Biochemist: Which surface does this nanobody cover? The target is a DUF2383 domain-containing protein from Cupriavidus, possibly just one domain of it: MLAALGDLAALCGQALEAASVSAADPQLRALLIHRANLQRRAAADLSQRAAGAPGAAPQGDGAAHRERPGDTPLQLACRRAGRSVAACGALLRGELDDPMLRPWLIRYYHEAADLLRVLEQLTREQYPATTRRSPSRPTVNRPLPHR

The starting nanobody is: QVQLQESGGGLVQAGGSLRLSCAASGNVFSIYATGWYRQAPGKERELVASILRNGVILYADSVKGRFTISRDNAKNTVYLQMNSLKPEDTAVYYCAAAVGRRTLRQLLYPEGYDYWGQGTQVTVSS

The predicted pose of the binder on its target:
Amino acid sequence: MLAALGDLAALCGQALEAASVSAADPQLRALLIHRANLQRRAAADLSQRAAGAPGAAPQGDGAAHRERPGDTPLQLACRRAGRSVAACGALLRGELDDPMLRPWLIRYYHEAADLLRVLEQLTREQYPATTRRSPSRPTVNRPLPHR
Amino acid sequence: QVQLQESGGGLVQAGGSLRLSCAASGNVFSIYATGWYRQAPGKERELVASILRNGVILYADSVKGRFTISRDNAKNTVYLQMNSLKPEDTAVYYCAAAVGRRTLRQLLYPEGYDYWGQGTQVTVSS
């Protein structure tokens, strides 16, 4: 389970980096690159922790992976972040051998959940839903501080 | 129309903590997002953190892991908990509110916000 979470974090980081390459907005690009780096660090940490533990084979879940040709890097990152949140939650409900692992998993869970919320919002904005009923028209009002 | 009142700034040693508060009044139900910006002397105003009505949170890279934004809907107040403060965090911190729907891209820029507080000084000494 720990190694599988590490693989999901690494795959999420790869998709975030790919999404950053296609992002035209410089602040959005920087946000995506930073989140990719955080996922890569988490993957490395998880890989180190898994190497020191007795290897339990990850539970296979290929049916839950519905990756299709044509998915954008942003959509892939969103799906992989969702799987990371679910996998991390499952680990936190179970017994943990390393007493320092639980605090680390709690921090990662919150980071992955925050990331997922950001990615879900970005996907809704950039990949229009065919059935969404939402007053989503952006309104930009300039502040007039010197008036 | 929305009024924002910041509080909680001050002088703190490096490594220390502060909690900023932004109390909103007026037409608070129209607020789509509330955020914190900061401006150091000679620099442009930059995003620190923002929280949307639906709970989505944005952080600047420079503060992620050290700062936490939160909201108390009963008090119409947004908080910024700042931990592990560094001298480069020294700035005037402004609360800002966006009225009406915005994209995440718009909320990364000060132009995406309609109302601003007067600012509160945060000074981190080395």

Structural biologist: The site is a mostly helical patch spanning target Asp25 to Leu38 and Glu111 to Glu125. Numbering runs sequentially along each chain, without an antibody scheme. All the structures and outcomes here are computed predictions, not measurements.

Biochemist: Let's call the best design so far the template, and build each variant on it. What does R101K in CDR3 do?

Structural biologist: Predicted affinity stays about the same. Neither the starting design nor this variant docks convincingly, so there are no contacts to compare. The template keeps Arg101.

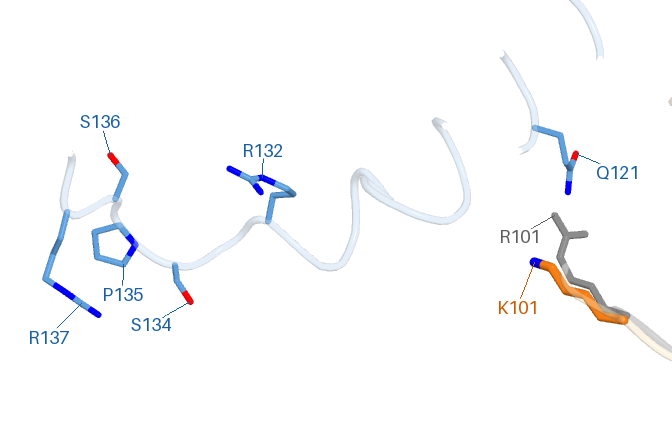
R101K, with the old side chain in gray, the new one in orange, and target residues including Gln121 and Arg132 in blue. In every panel, a dashed line is a polar contact in that particular model; some don't hold up in repeat predictions, and the text doesn't count them.

Biochemist: What about T103H/R105T, in the same loop?

Structural biologist: The modelled interaction gets far stronger, and this becomes the template. A defined pose emerges, with binder His103 against target Glu125 and binder Thr105 against target Leu28. Compact threonine may fit beside that leucine better than a long, charged arginine, but this variant doesn't separate the two mutations.

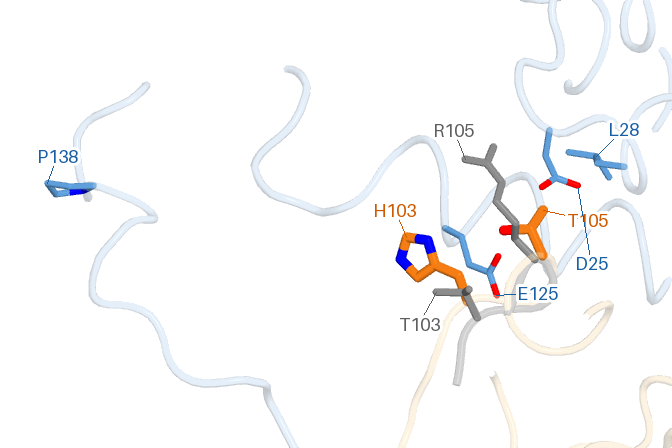
T103H/R105T, with target Asp25, Leu28 and Glu125.

Biochemist: And L104V, between those two?

Structural biologist: It is predicted to bind far more weakly. Binder Leu104 rests on target Gln121 and Leu122 and makes a backbone hydrogen bond to Glu125. With valine, no reliable pose remains. The shorter, beta-branched side chain may fit poorly in this version of the loop, which keeps its leucine.

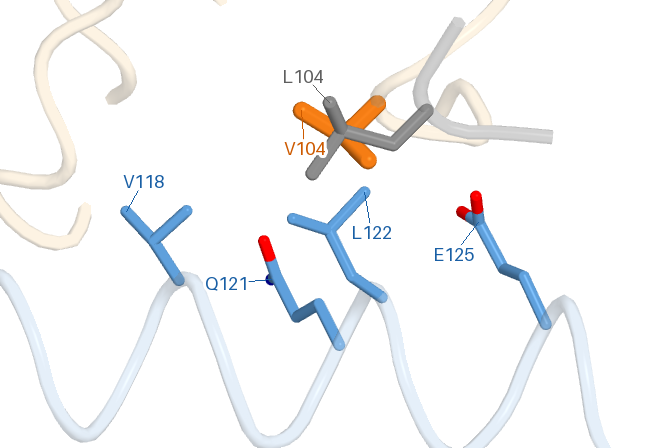
L104V, with target Val118, Gln121, Leu122 and Glu125.

Biochemist: How does I57R/Y59N in CDR2 fare?

Structural biologist: It roughly ties the template in silico and isn't kept. Binder Ile57 only grazes target Val118, whereas Arg57 forms a salt bridge with target Asp114. Position 59 has no lasting contact either way. The pose shifts, and binder Tyr109 gains a hydrogen bond to the backbone of target Gln27. The new polar contacts may merely repay the cost of displacing water.

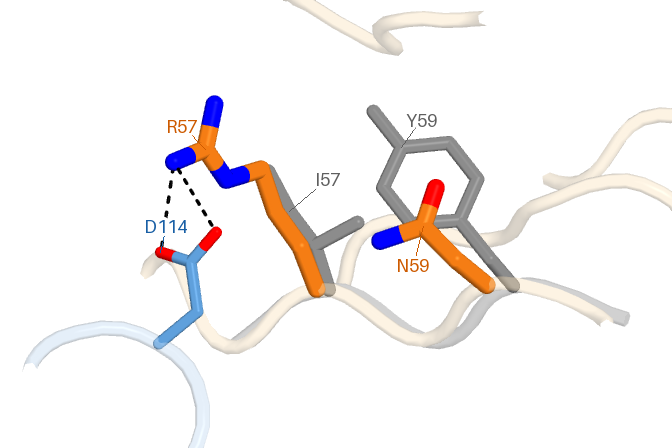
I57R/Y59N, with target Asp114.

Biochemist: What happens with L108H/Y109T in CDR3?

Structural biologist: Predicted affinity decreases sharply. Binder Leu108 lies against target Gln27 and Leu28, while binder Tyr109 covers target Asp25 and Gln27 and hydrogen-bonds to the aspartate. The variant has no dependable placement, perhaps because a polar histidine and a small threonine cannot replace that packing. The template stands.

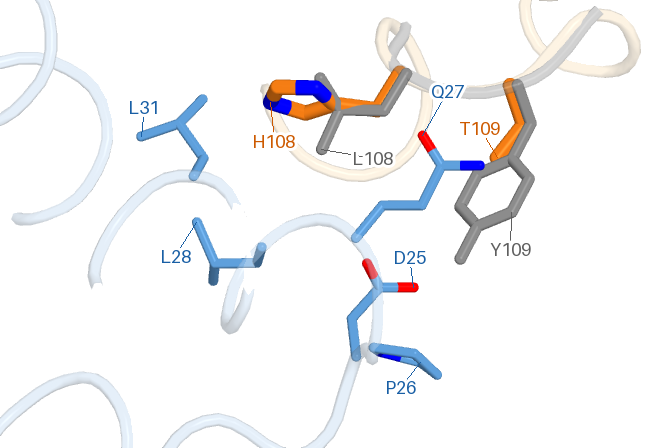
L108H/Y109T laid onto the template's pose, with target Asp25, Gln27 and Leu28.

Biochemist: And L58F/L104A, across CDR2 and CDR3?

Structural biologist: That underperforms badly in silico and is dropped. Binder Leu58 only brushes target Leu31 and Val118, and the variant has no clear pose to show where phenylalanine goes. Alanine probably gives up packing on target Gln121 and Leu122, though the bulkier ring could also be responsible.

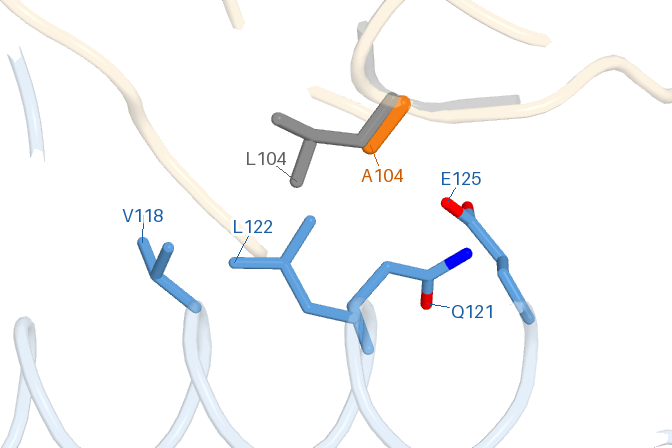
L104A laid onto the template's pose, with target Gln121, Leu122 and Glu125.

Biochemist: What about Y32V/R101K, which brings in CDR1?

Structural biologist: The modelled interaction gets much weaker, with no settled pose, so neither mutation is kept. Binder Tyr32 hydrogen-bonds to target Gln121, which a valine side chain cannot do. Binder Arg101 has no persistent contact. That points toward the tyrosine, but R101K alone was neutral only in a design that already lacked a clear pose.

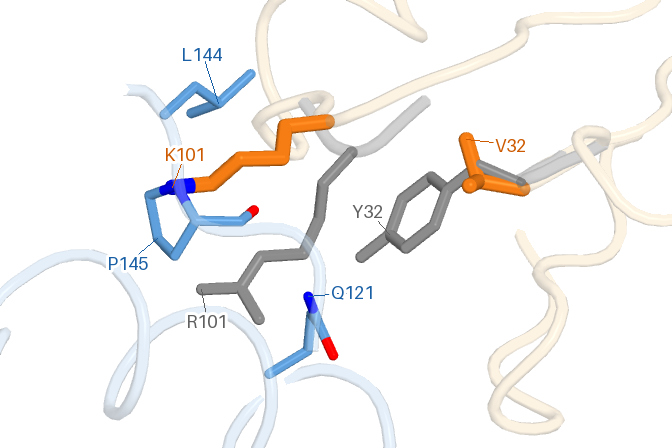
Y32V/R101K laid onto the template's pose, with target Gln121, Leu144 and Pro145.

Biochemist: What does H103T/L104V do in CDR3?

Structural biologist: Predicted affinity increases, making this the template. Binder Thr103 touches target Glu125, as histidine does. Binder Val104 retains leucine's contacts and also leans on Glu125. Elsewhere, binder Leu58 settles onto target Val118, while Tyr32 loses its bond to target Gln121 and Thr105 leaves target Leu28. Valine is thus costly beside His103 yet favorable when paired with Thr103, which suggests that these neighbors shape the loop together.

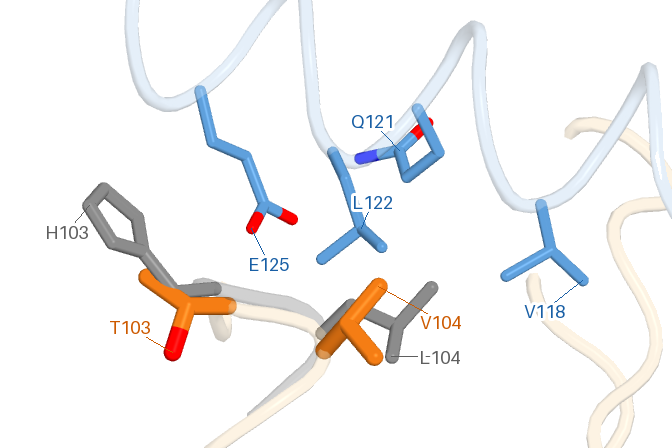
H103T/L104V, with target Val118, Gln121, Leu122 and Glu125.

Biochemist: And Y59N by itself?

Structural biologist: Predicted binding is essentially unchanged. Neither side chain at this CDR2 position steadily engages the target, which probably explains the tolerance. The template keeps Tyr59.

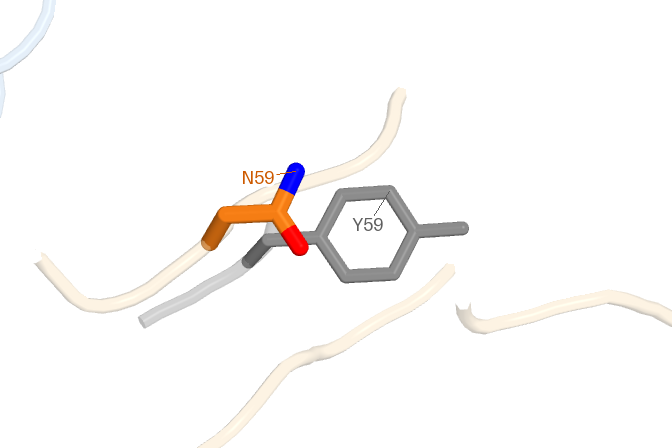
Y59N, with no target residue close enough to draw.

Biochemist: How about T105L in CDR3?

Structural biologist: This variant is predicted to bind much more weakly. Binder Thr105 now sits against target Asp25, and with leucine the nanobody has no convincing placement. A larger, nonpolar side chain may crowd that carboxylate or cut it off from water. Threonine stays.

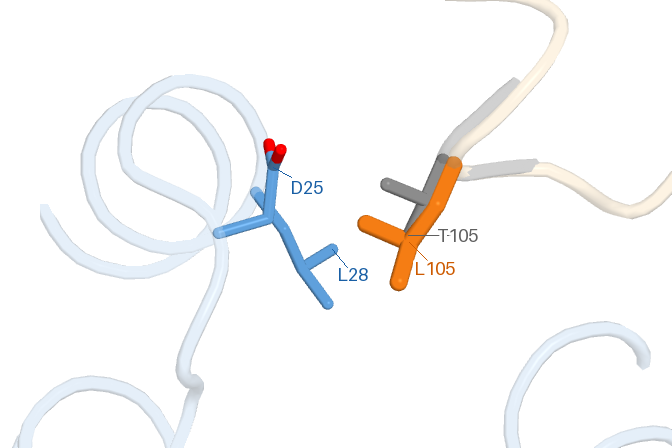
T105L laid onto the template's pose, with target Asp25 and Leu28.

Biochemist: What comes of N54D in CDR2?

Structural biologist: A large decrease in predicted affinity, so the template keeps Asn54. That residue hydrogen-bonds to target Gln121, and with aspartate the pose becomes uncertain. The two are similar in size, so the likely cause is losing the amide's hydrogen-bond donor or placing a charge in the interface.

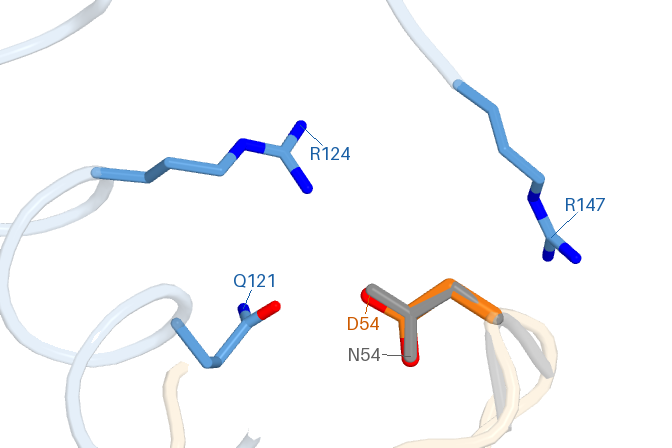
N54D laid onto the template's pose, with target Gln121, Arg124 and Arg147.

Biochemist: And N54Y/Y109R?

Structural biologist: It underperforms by a wide margin in silico and is set aside. The mutations replace the hydrogen-bond partners of both target Gln121 and Asp25, and no trustworthy pose results. Arginine could in principle pair with the aspartate, but any such attraction seems insufficient here.

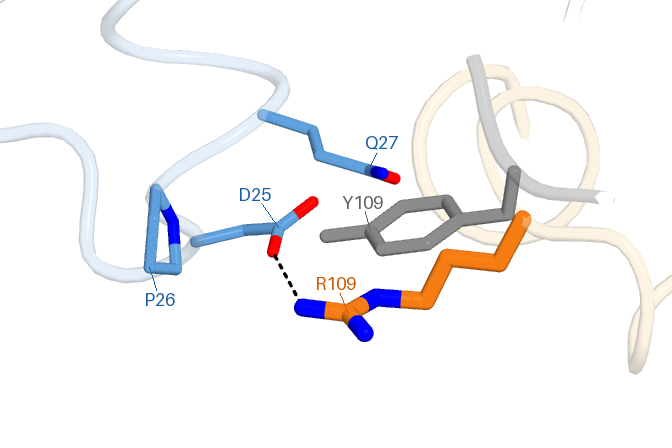
Y109R, with target Asp25, Pro26 and Gln27.

Biochemist: What about I57E/Y109V?

Structural biologist: The modelled interaction gets far weaker, leaving the pose unresolved and the template unchanged. Valine lacks the ring and hydroxyl that binder Tyr109 offers target Asp25. Binder Ile57 hardly meets target Val118, but glutamate there might be repelled by target Asp114, so either mutation could contribute.

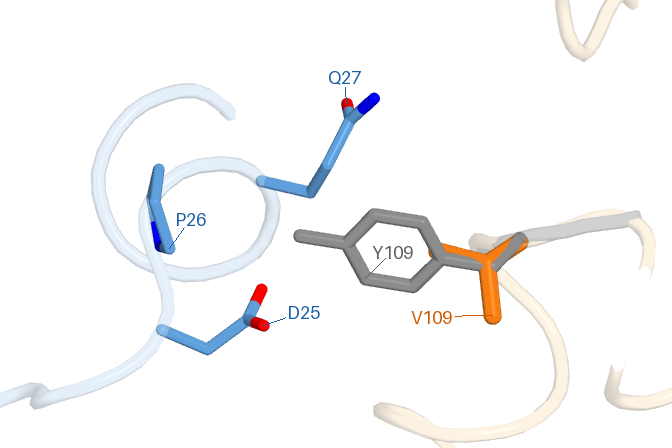
Y109V laid onto the template's pose, with target Asp25, Pro26 and Gln27.

Biochemist: How does L52R/L108Y compare?

Structural biologist: Predicted affinity decreases steeply, and both leucines stay. Binder Leu52, in CDR2, presses on target Gln121, and binder Leu108 on target Gln27 and Leu28. The variant doesn't dock reliably. Both replacements are larger and more polar, and either might disrupt a close fit.

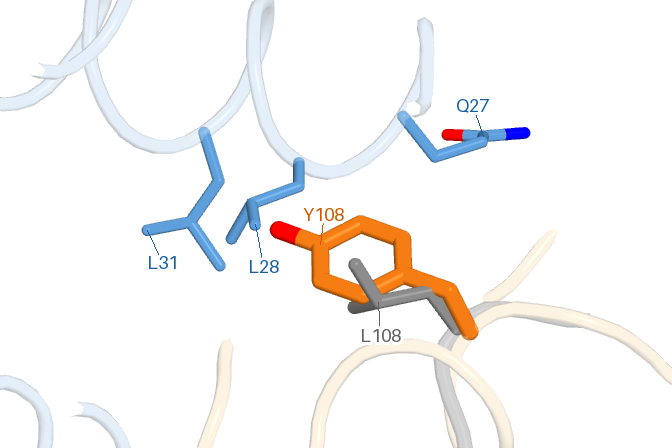
L108Y laid onto the template's pose, with target Gln27, Leu28 and Leu31.

Biochemist: And D114N, in the binder's CDR3?

Structural biologist: It is predicted to bind more tightly and becomes the template. Neither aspartate nor asparagine holds a target contact here, although binder Tyr32 regains its hydrogen bond to target Gln121. Removing the charge may act indirectly, but the contacts don't show how.

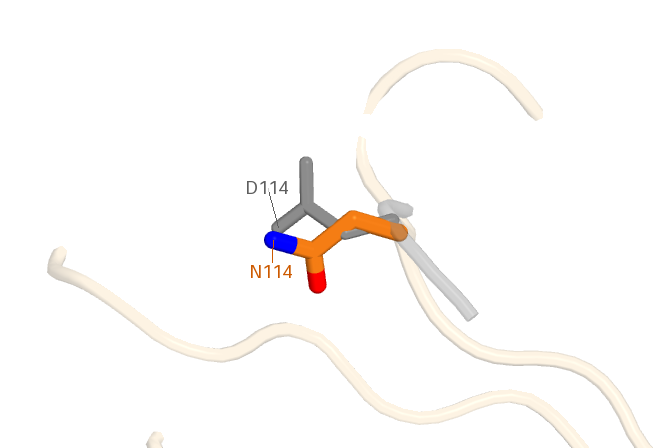
Binder D114N, with no target residue close enough to draw.

Biochemist: Which design is best overall?

Structural biologist: The one carrying L104V/R105T/D114N, with position 103 back at its original threonine: QVQLQESGGGLVQAGGSLRLSCAASGNVFSIYATGWYRQAPGKERELVASILRNGVILYADSVKGRFTISRDNAKNTVYLQMNSLKPEDTAVYYCAAAVGRRTVTQLLYPEGYNYWGQGTQVTVSS

It far outperforms the starting nanobody in silico, though confidence in its modelled interface is only moderate.

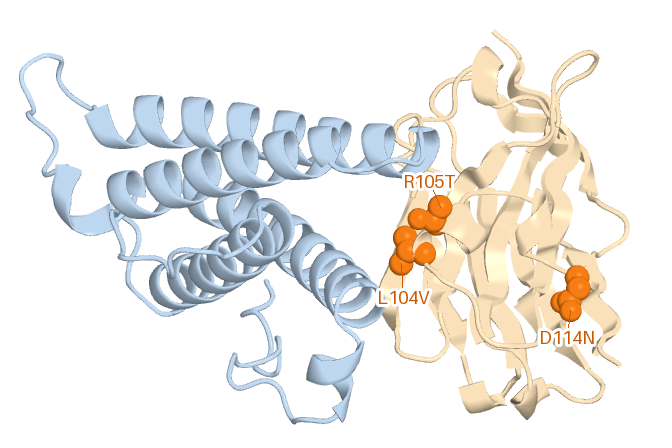
The whole final complex, with the target in pale blue, the binder in pale orange, and side chains that differ from the start as orange spheres.

Biochemist: So what does this target want from a binder?

Structural biologist: The predictions favor surrounding target Gln121 with hydrogen-bond partners, binder Tyr32 and Asn54, and aliphatic side chains, binder Leu52, Val56 and Val104. Val56 and Leu58 also cover target Val118, while the binder's Thr103 and Val104 meet target Glu125.

Around target Asp25, Gln27 and Leu28, they favor a small polar residue at binder position 105, leucine at 108 and tyrosine at 109, though the last two are never mutated alone. The framework adds contacts too, with Asp61 on target His34, and Lys64 on target Leu38 and the like-charged Arg35. At binder position 114, neutral asparagine is preferred to aspartate.

The predictions argue against aspartate at binder position 54, leucine at 105, and Val104 next to His103. They also suggest that a new salt bridge need not help, and that neighboring loop residues are best judged together.